Reshaping a nanobody against the Flammeovirga Rho-binding antiterminator

Our target is the Rho-binding antiterminator from Flammeovirga, or possibly one domain of it: MSENKNYKPIACATYDQYEIWAMHGTLLHFQLKNREIEAKIKTLIVEEKVEYAVLDNTEKVRLDEIVEVKEVKI

Our starting binder is a nanobody of 115 residues: QVQLQESGGGLVQAGGSLRLSCAASGSTVSEALMTWYRQAPGKQREWVATMTLSGRTYYASSVEGRFTLSRDNAKNTVYLQMNSLKPEDTAVYYCNLWRSGASYWGQGTQVTVSS

Backbone model:
């Protein structure tokens, strides 16, 4: 588990994009350092000053651990 | 209980302007994504514009440069200023509030643009 005290907030415009994707239920491909996830964002939350995406696969992912995000074309 | 009330729709000639309002209660507009959608008869609902919590605004390409979102936090209201209206803008316009995974919708307001 990542340490919360080393979290660096992401840029406001990037956070806006995540919120818009969550609102629209967009299917996304997330590239993390060591793995990939294909999921929709259910909501964003802040816990102890750490920003997370809560995914529809039940995972909670720190926004600062996401390397790249792309919309999945269906 | 979140409620949204749209107003300001009506009949206007092409090239004219209208200002739509969405007054919210039960939630604070500056703490949510505030979005306008529109739906013309026989068409799917179309995204028009979104204001995020930071106050940044984003527009569909079909309205960019003509429509402007703004917010009055004291009145808990968002506005859609619609300029240079075209017959293609004719639709029911809906306000949406999105917060914490939940959407809330107004009843819609009709905008009709005549040639």
């Amino acid at each position: 588990m990542s340490e919360n005290k080393n979290y660096k907030p992401i840029a406001c415009a990037t956070y806006d994009q995540y919120e818009i994707w969550a609102m629209h239920g967009t299917l996304l491909h997330f590239q993390l350092k060591n793995r990939e996830i294909e999921a929709k964002i259910k909501t964003l939350i802040v816990e102890e000053k750490v920003e997370y995406a809560v995914l529809d696969n039940t995972e909670k992912v720190r926004l600062d651990e996401i390397v790249e995000v792309k919309e999945v074309k269906i | 209980q979140v409620q949204l009330q749209e107003s300001g729709g009506g009949l206007v000639q092409a090239g004219g302007s209208l200002r739509l309002s969405c007054a919210a209660s039960g939630s604070t507009v500056s703490e949510a994504l505030m979005t306008w959608y529109r739906q013309a008869p026989g068409k799917q609902r179309e995204w028009v514009a979104t204001m995020t919590l930071s106050g940044r605004t984003y527009y569909a390409s079909s309205v960019e440069g003509r429509f402007t979102l703004s917010r009055d936090n004291a009145k808990n209201t968002v506005y859609l200023q619609m300029n240079s209206l075209k017959p293609e803008d004719t639709a029911v316009y809906y306000c949406n509030l999105w917060r914490s995974g939940a959407s809330y919708w107004g009843q819609g307001t009709q905008v009709t643009v005549s040639s």

The site is a largely helical patch of the target, where the acidic Asp16 and Glu19 lie beside the nonpolar Ile20, Ala22 and Met23. From the binder's CDR2, Thr52 and Tyr58 hydrogen-bond to Asp16, and Arg56 forms a salt bridge with it. Leu33 and Thr35 in CDR1 and Trp98 in CDR3 gather around Met23, while framework residues Tyr37 and Trp47 meet the target's His24. Numbering is sequential along each chain and follows no antibody scheme.

Each round mutates the best binder so far, which we call the template. Every structure and every effect here comes from computational prediction, and none has been measured.

In round one, Thr52→Val/Ser103→His is expected to raise affinity for the target. Val52 gives up threonine's hydrogen bond to target Asp16, but still rests against that residue and now reaches Ile20, which binder Leu33 lets go. In CDR3, where serine had no lasting contact, His103 lies against target Met23 and hydrogen-bonds to its backbone. Either mutation could be responsible, and both enter the template.

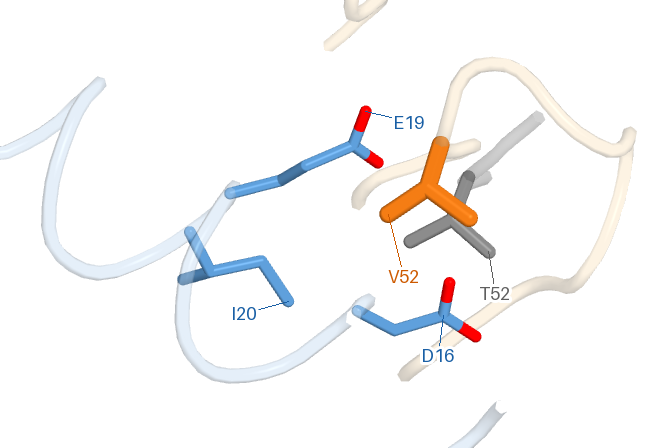
Thr52→Val beside target Asp16, Glu19 and Ile20, with the old side chain in gray, the new one in orange and target residues in blue. Throughout, dashed lines are the polar contacts of just the one model drawn; the text goes by what most predictions agree on, which may be fewer bonds.

Round two, Tyr58→Phe, is predicted to be affinity-reducing. The ring still covers target Asp16 and Ile20, but without its hydroxyl it cannot hydrogen-bond to Asp16, and binder Arg56 also slips off target Cys12. The hydroxyl seems to matter, and we keep tyrosine.

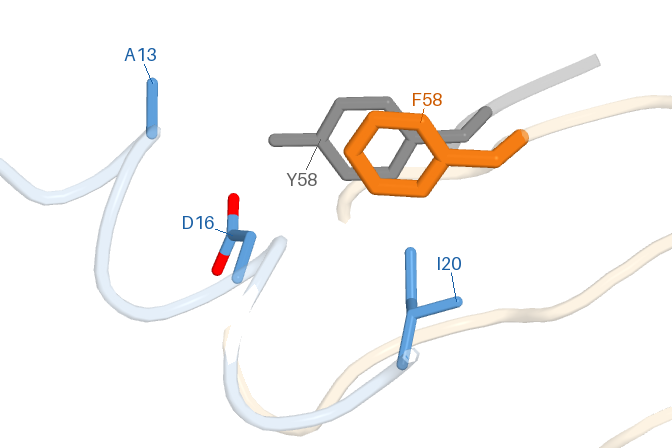
Tyr58→Phe with target Ala13, Asp16 and Ile20.

For predicted binding, Leu53→Arg in round three is inconsequential. This CDR2 position exchanges simple packing against target Glu19 for a salt bridge, and binder Leu33 regains target Ile20. Pairing charges means stripping water from them, which may cancel the benefit. The template stays as it is.

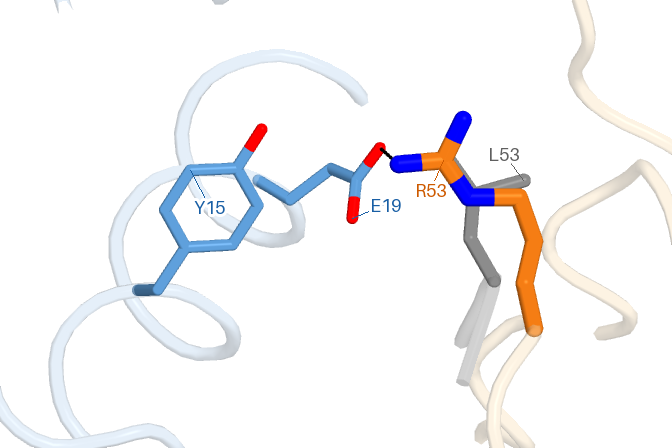
Leu53→Arg with target Tyr15 and Glu19.

Round four, Leu53→Arg/Trp98→Phe, leaves the nanobody a stronger binder in the model. Arg53 pairs with target Glu19 and hydrogen-bonds to Tyr15, while Phe98 holds the same Ala22 and Met23 that tryptophan did. Elsewhere, binder Thr50 settles against Met23, and Tyr37 loses its bond to target His24. Since arginine alone made no difference, the smaller ring probably tips the balance, by itself or together with Arg53. We carry both forward.

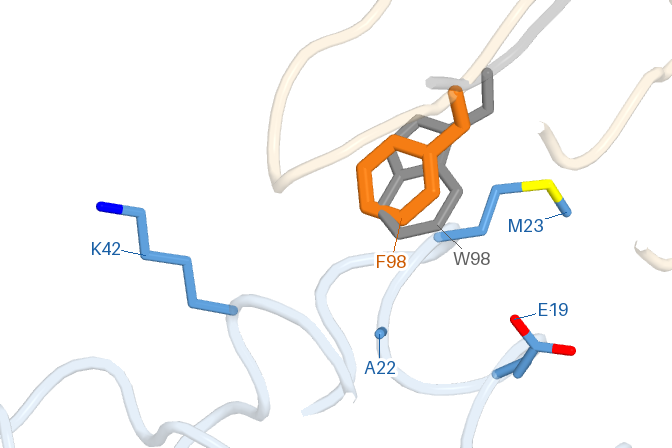
Trp98→Phe with target Glu19, Ala22, Met23 and Lys42.

In round five, Thr50→Asn/Phe98→Tyr appears to impair predicted binding severely. Both old side chains lay against target Met23, and the variant can no longer be placed reliably. Extra polarity around a methionine is a plausible cause, though we cannot separate the mutations. Neither is kept.

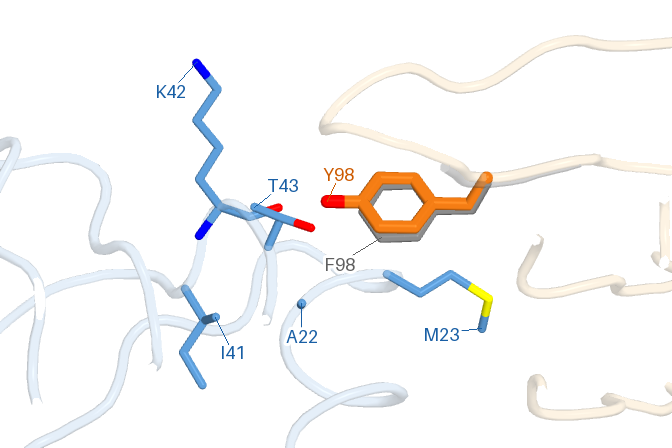
Phe98→Tyr, laid onto the earlier design's pose, with target Ala22, Met23, Ile41, Lys42 and Thr43.

Against the template, the computed outcome for Arg53→Tyr/Tyr58→Phe in round six is a large loss. No trustworthy complex emerges, so we reason from what is removed: the charge that paired with target Glu19 and the hydroxyl that bonded to Asp16. Phe58 was unfavorable alone, and Tyr53 may add to the damage.

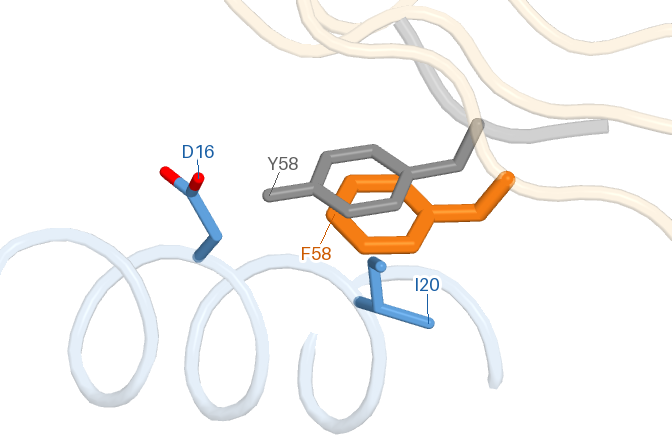
Tyr58→Phe with target Asp16 and Ile20.

Round seven, Leu33→Phe/Arg53→Phe, is expected to lower affinity sharply. In the template, Leu33 fits against target Glu19 and Met23, and Arg53 engages Tyr15 and Glu19. Two rigid rings might crowd this stretch of helix, but the variant's placement is too uncertain to tell.

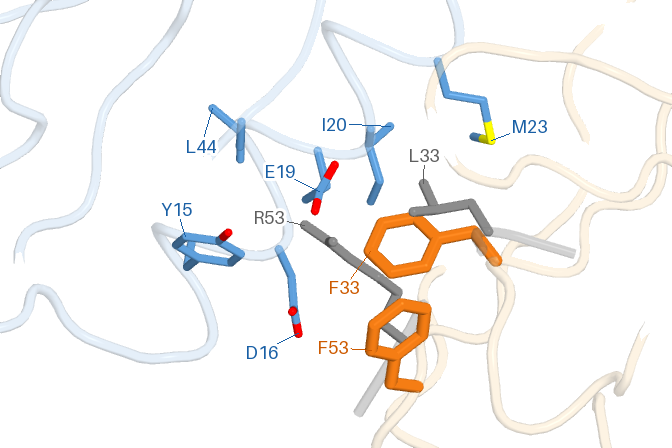
Leu33→Phe/Arg53→Phe with target Tyr15, Asp16, Glu19, Ile20, Met23 and Leu44.

In round eight, the prediction for Arg56→Gln is strongly affinity-reducing. Arginine leaned on target Cys12 and formed a salt bridge with Asp16, whereas the shorter, neutral glutamine only grazes Asp16. Because this mutation comes alone, it is good evidence that a long, positively charged side chain here helps anchor the modelled interface.

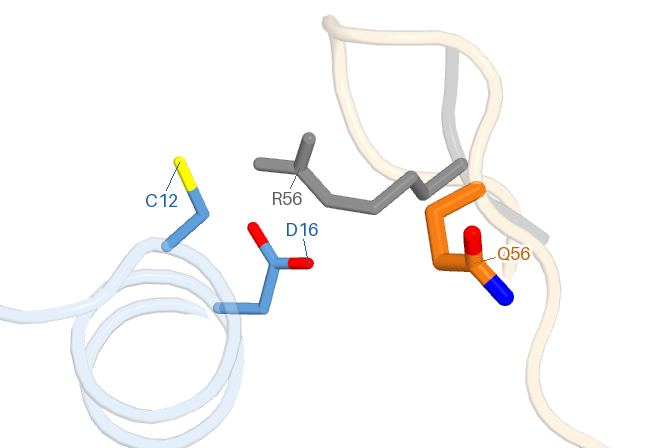
Arg56→Gln with target Cys12 and Asp16.

For modelled binding, Leu33→Glu/Arg56→Phe in round nine is very harmful, and the nanobody finds no convincing position. Phenylalanine cannot replace the salt bridge to target Asp16, and glutamate brings a negative charge to where leucine touched target Glu19 and Met23. Losing arginine might be enough, with repulsion from Glu19 a possible further cost.

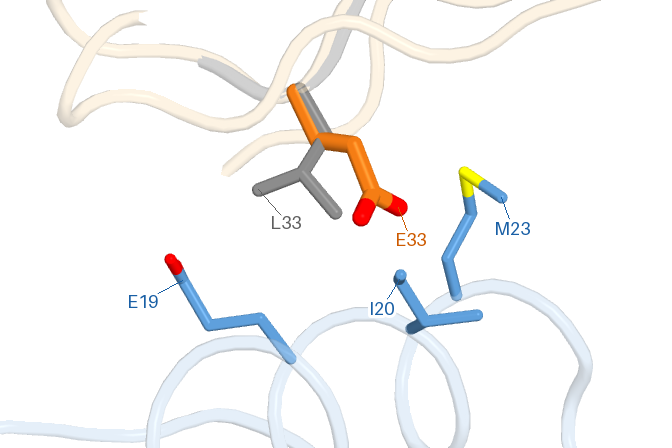
Leu33→Glu, laid onto the earlier design's pose, with target Glu19, Ile20 and Met23.

Round ten, Val52→Ile/Tyr58→Val, leaves us with a binder predicted to be weaker. Ile52 touches target Asp16 and Ile20 just as valine did. Val58 retains Ile20 but loses tyrosine's packing and hydrogen bond with Asp16, and binder Arg56 leaves target Cys12. The resemblance to round two points toward position 58, without clearing isoleucine.

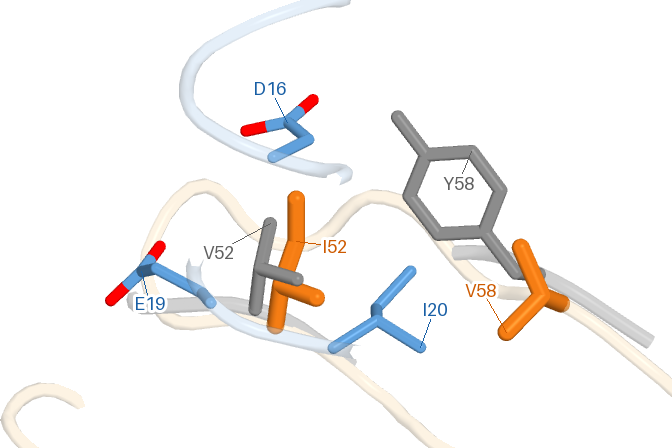
Val52→Ile/Tyr58→Val with target Asp16, Glu19 and Ile20.

In round eleven, Val52→Phe/Arg56→Ile appears to impair computed binding greatly, and there is no dependable structure to inspect. Isoleucine removes the charge facing target Asp16, while phenylalanine may be too large for valine's place against Asp16 and Ile20. With Arg56 gone as well, we learn little about position 52 itself.

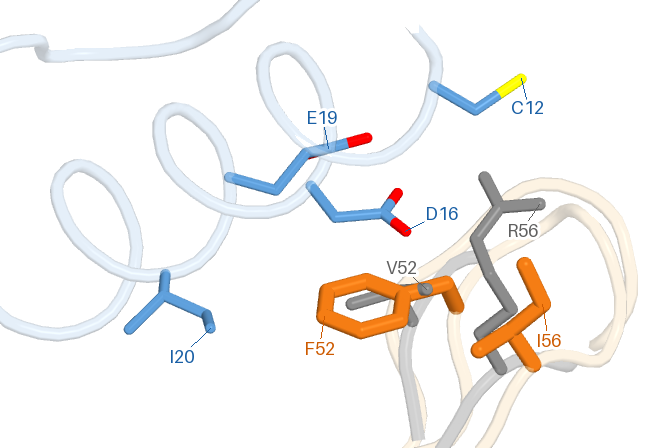
Val52→Phe/Arg56→Ile with target Cys12, Asp16, Glu19 and Ile20.

Relative to the template, Phe98→Leu in round twelve is a large predicted loss. Phenylalanine lay against target Ala22 and Met23, and with leucine the whole arrangement becomes uncertain. Since both tryptophan and phenylalanine support a complex, this spot seems to need a broad aromatic face as well as hydrophobicity.

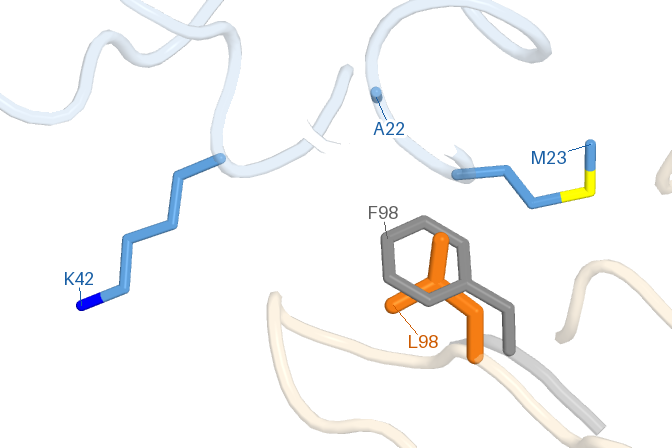
Phe98→Leu with target Ala22, Met23 and Lys42.

Round thirteen, Arg53→His/Tyr58→Thr, is expected to lower affinity substantially. His53 touches target Glu19 and hydrogen-bonds to it, but arginine's salt bridge and its bond to Tyr15 are gone. Thr58 loses target Asp16 altogether and scarcely reaches Ile20. The other replacements of Tyr58 make it a likely contributor, although the blame may be shared.

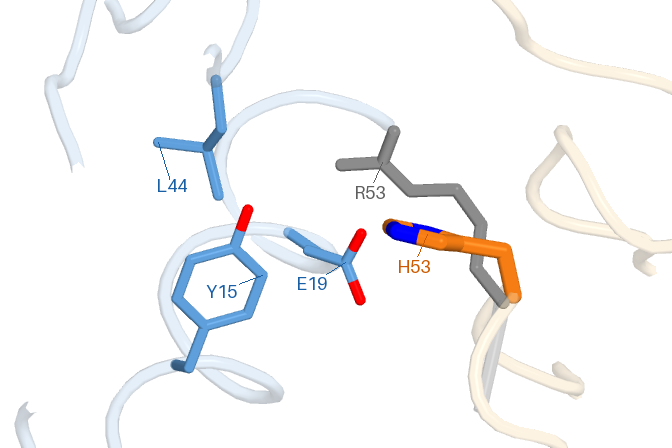
Arg53→His with target Tyr15, Glu19 and Leu44.

In round fourteen, Arg56→Ala/His103→Leu is computed to be strongly affinity-reducing, with no well-defined complex. Alanine lacks the reach and charge that engaged target Cys12 and Asp16, and leucine's side chain cannot make histidine's hydrogen bond to the Met23 backbone. Losing Arg56 could explain this alone, so the value of His103 remains open.

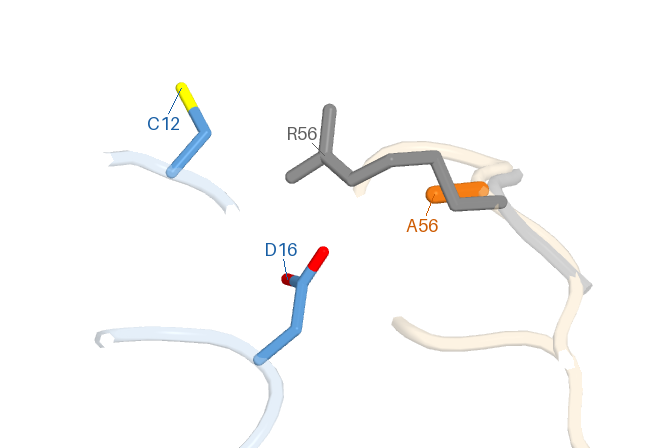
Arg56→Ala with target Cys12 and Asp16.

For predicted binding, Thr28→Ser/Ser100→Gly in round fifteen makes little difference. Position 28 in CDR1 has no persistent contact before or after. In CDR3, Ser100 only brushed target Thr43, and glycine brushes Lys42 and Thr43. Both positions look peripheral, and the template is still the one from round four.

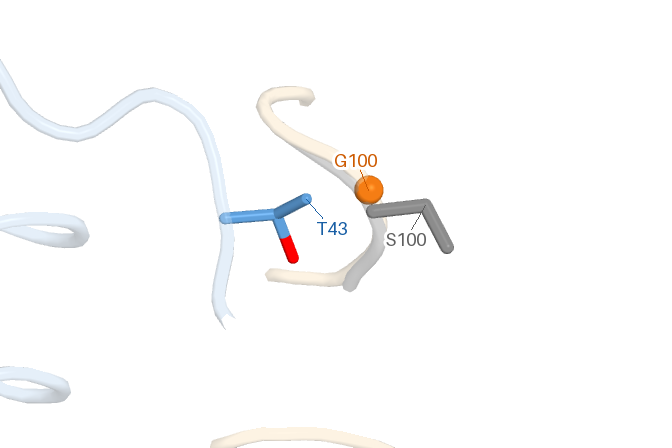
Ser100→Gly with target Thr43.

Round sixteen, Thr35→Ala, leaves the nanobody a stronger binder by prediction. This CDR1 position is only in glancing contact with target Met23, before and after, while binder Val52 gains contact with target Glu19. Perhaps the smaller side chain lets its neighbors settle, but the contacts do not really explain the gain. Ala35 joins the template.

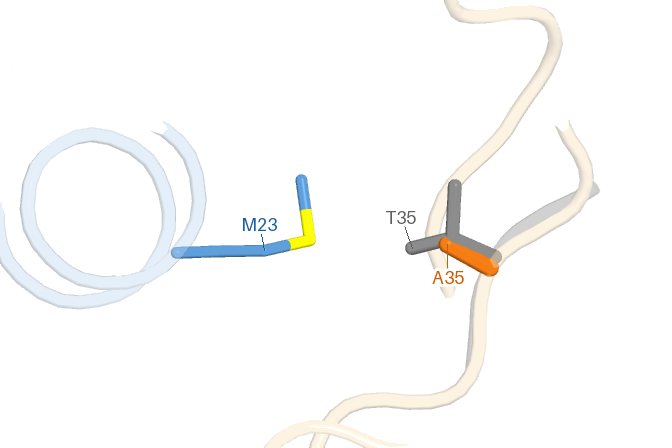
Thr35→Ala with target Met23.

In round seventeen, Phe98→Tyr/Gly101→Val appears to impair modelled binding badly. Tyr98 keeps target Ala22 and Met23 and adds a hydrogen bond to the backbone of Lys42. But Gly101 in CDR3 had its own backbone-to-backbone bond with Lys42, and valine merely rests against that residue. Glycine may permit a loop shape that valine resists, though Tyr98 has now appeared in two poor variants. We keep neither mutation.

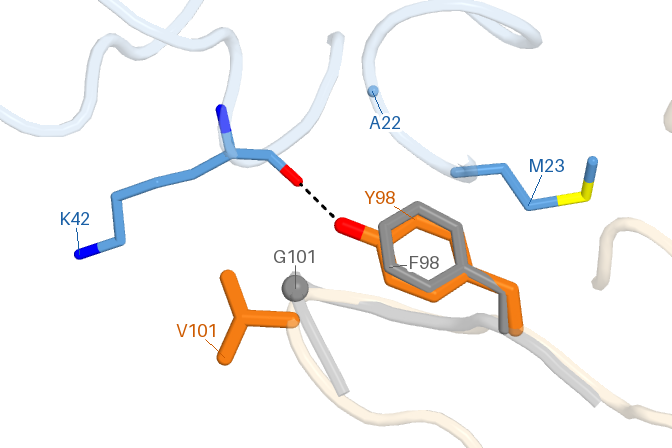
Phe98→Tyr/Gly101→Val with target Ala22, Met23 and Lys42.

Compared with the template, the computed outcome for Arg53→Leu in round eighteen is a wash. Arginine by now pairs with target Glu19 and bonds to the backbone of Leu44, while the restored leucine simply lies against Glu19. Binder Arg56 also loses its packing against target Cys12 and Asp16, and Gly101 loses its bond to target Lys42. These contacts seem dispensable here, so that backbone bond alone is unlikely to explain round seventeen. Arg53 stays.

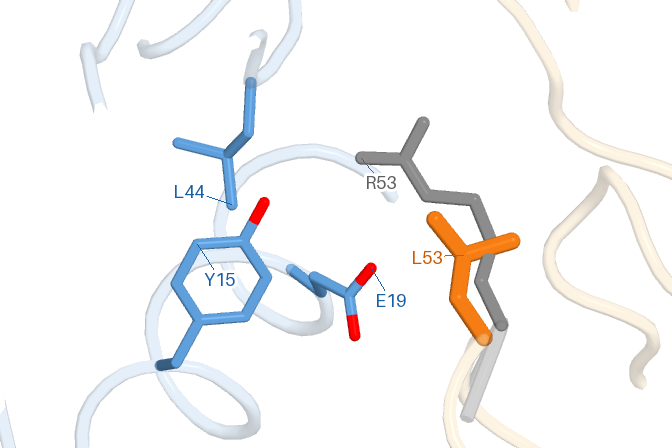
Arg53→Leu with target Tyr15, Glu19 and Leu44.

Round nineteen, Leu33→Asn/Thr50→Val, is expected to lower affinity. Asn33 keeps leucine's contacts with target Glu19 and Met23 and adds a hydrogen bond to Glu19. Val50 keeps Met23 and reaches target Ile20, which binder Val52 loses. Burying an amide beside methionine may cost more than the new bond returns, or Val50 may disturb its neighbor. Neither is adopted.

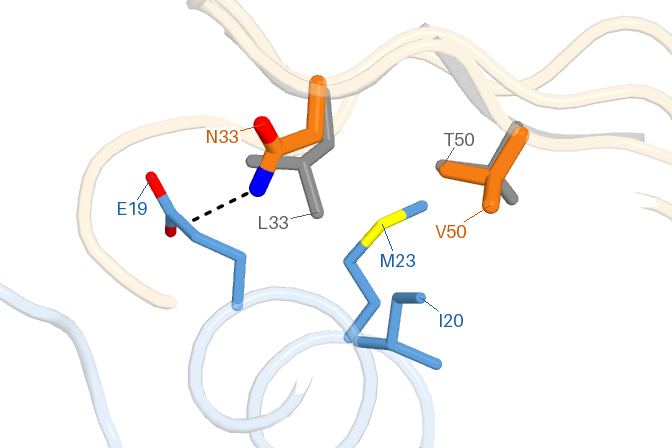
Leu33→Asn/Thr50→Val with target Glu19, Ile20 and Met23.

The best design is therefore the template from round sixteen, carrying Thr35→Ala/Thr52→Val/Leu53→Arg/Trp98→Phe/Ser103→His. Its interface is modelled with confidence, and it is predicted to bind far better than the starting nanobody.

Here is its sequence: QVQLQESGGGLVQAGGSLRLSCAASGSTVSEALMAWYRQAPGKQREWVATMVRSGRTYYASSVEGRFTLSRDNAKNTVYLQMNSLKPEDTAVYYCNLFRSGAHYWGQGTQVTVSS

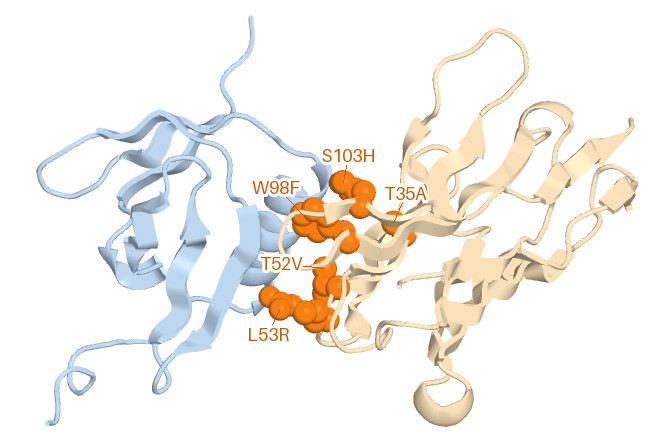
The whole final complex, with the target in pale blue, the binder in pale orange and the side chains that differ from the start as orange spheres.

So what does this target want from a binder? At the target's Asp16, the predictions favor a salt bridge from binder Arg56 and a hydrogen bond from Tyr58, whose ring also covers target Ile20. Every variant that replaces either one fares worse. Against the target's Ala22 and Met23, they favor an aromatic ring at binder position 98, with phenylalanine the best of those tried.

Around these anchors, the favored binder has a nonpolar Leu33, a small Ala35, compact Thr50 and Val52, a flexible Gly101, and His103 reaching the target's backbone, with Trp47 against target His24. Of these, only Ala35 is tested alone. Binder position 53, facing target Glu19, accepts arginine or leucine about equally.

The predictions argue against removing the charge at binder position 56, the hydroxyl at 58 or the ring at 98. More tentatively, they discourage added polarity around target Met23 and bulky rings at binder positions 33, 52 and 53. They favor preserving the partners of Asp16 and refining the nonpolar fit around Met23 over simply adding polar contacts.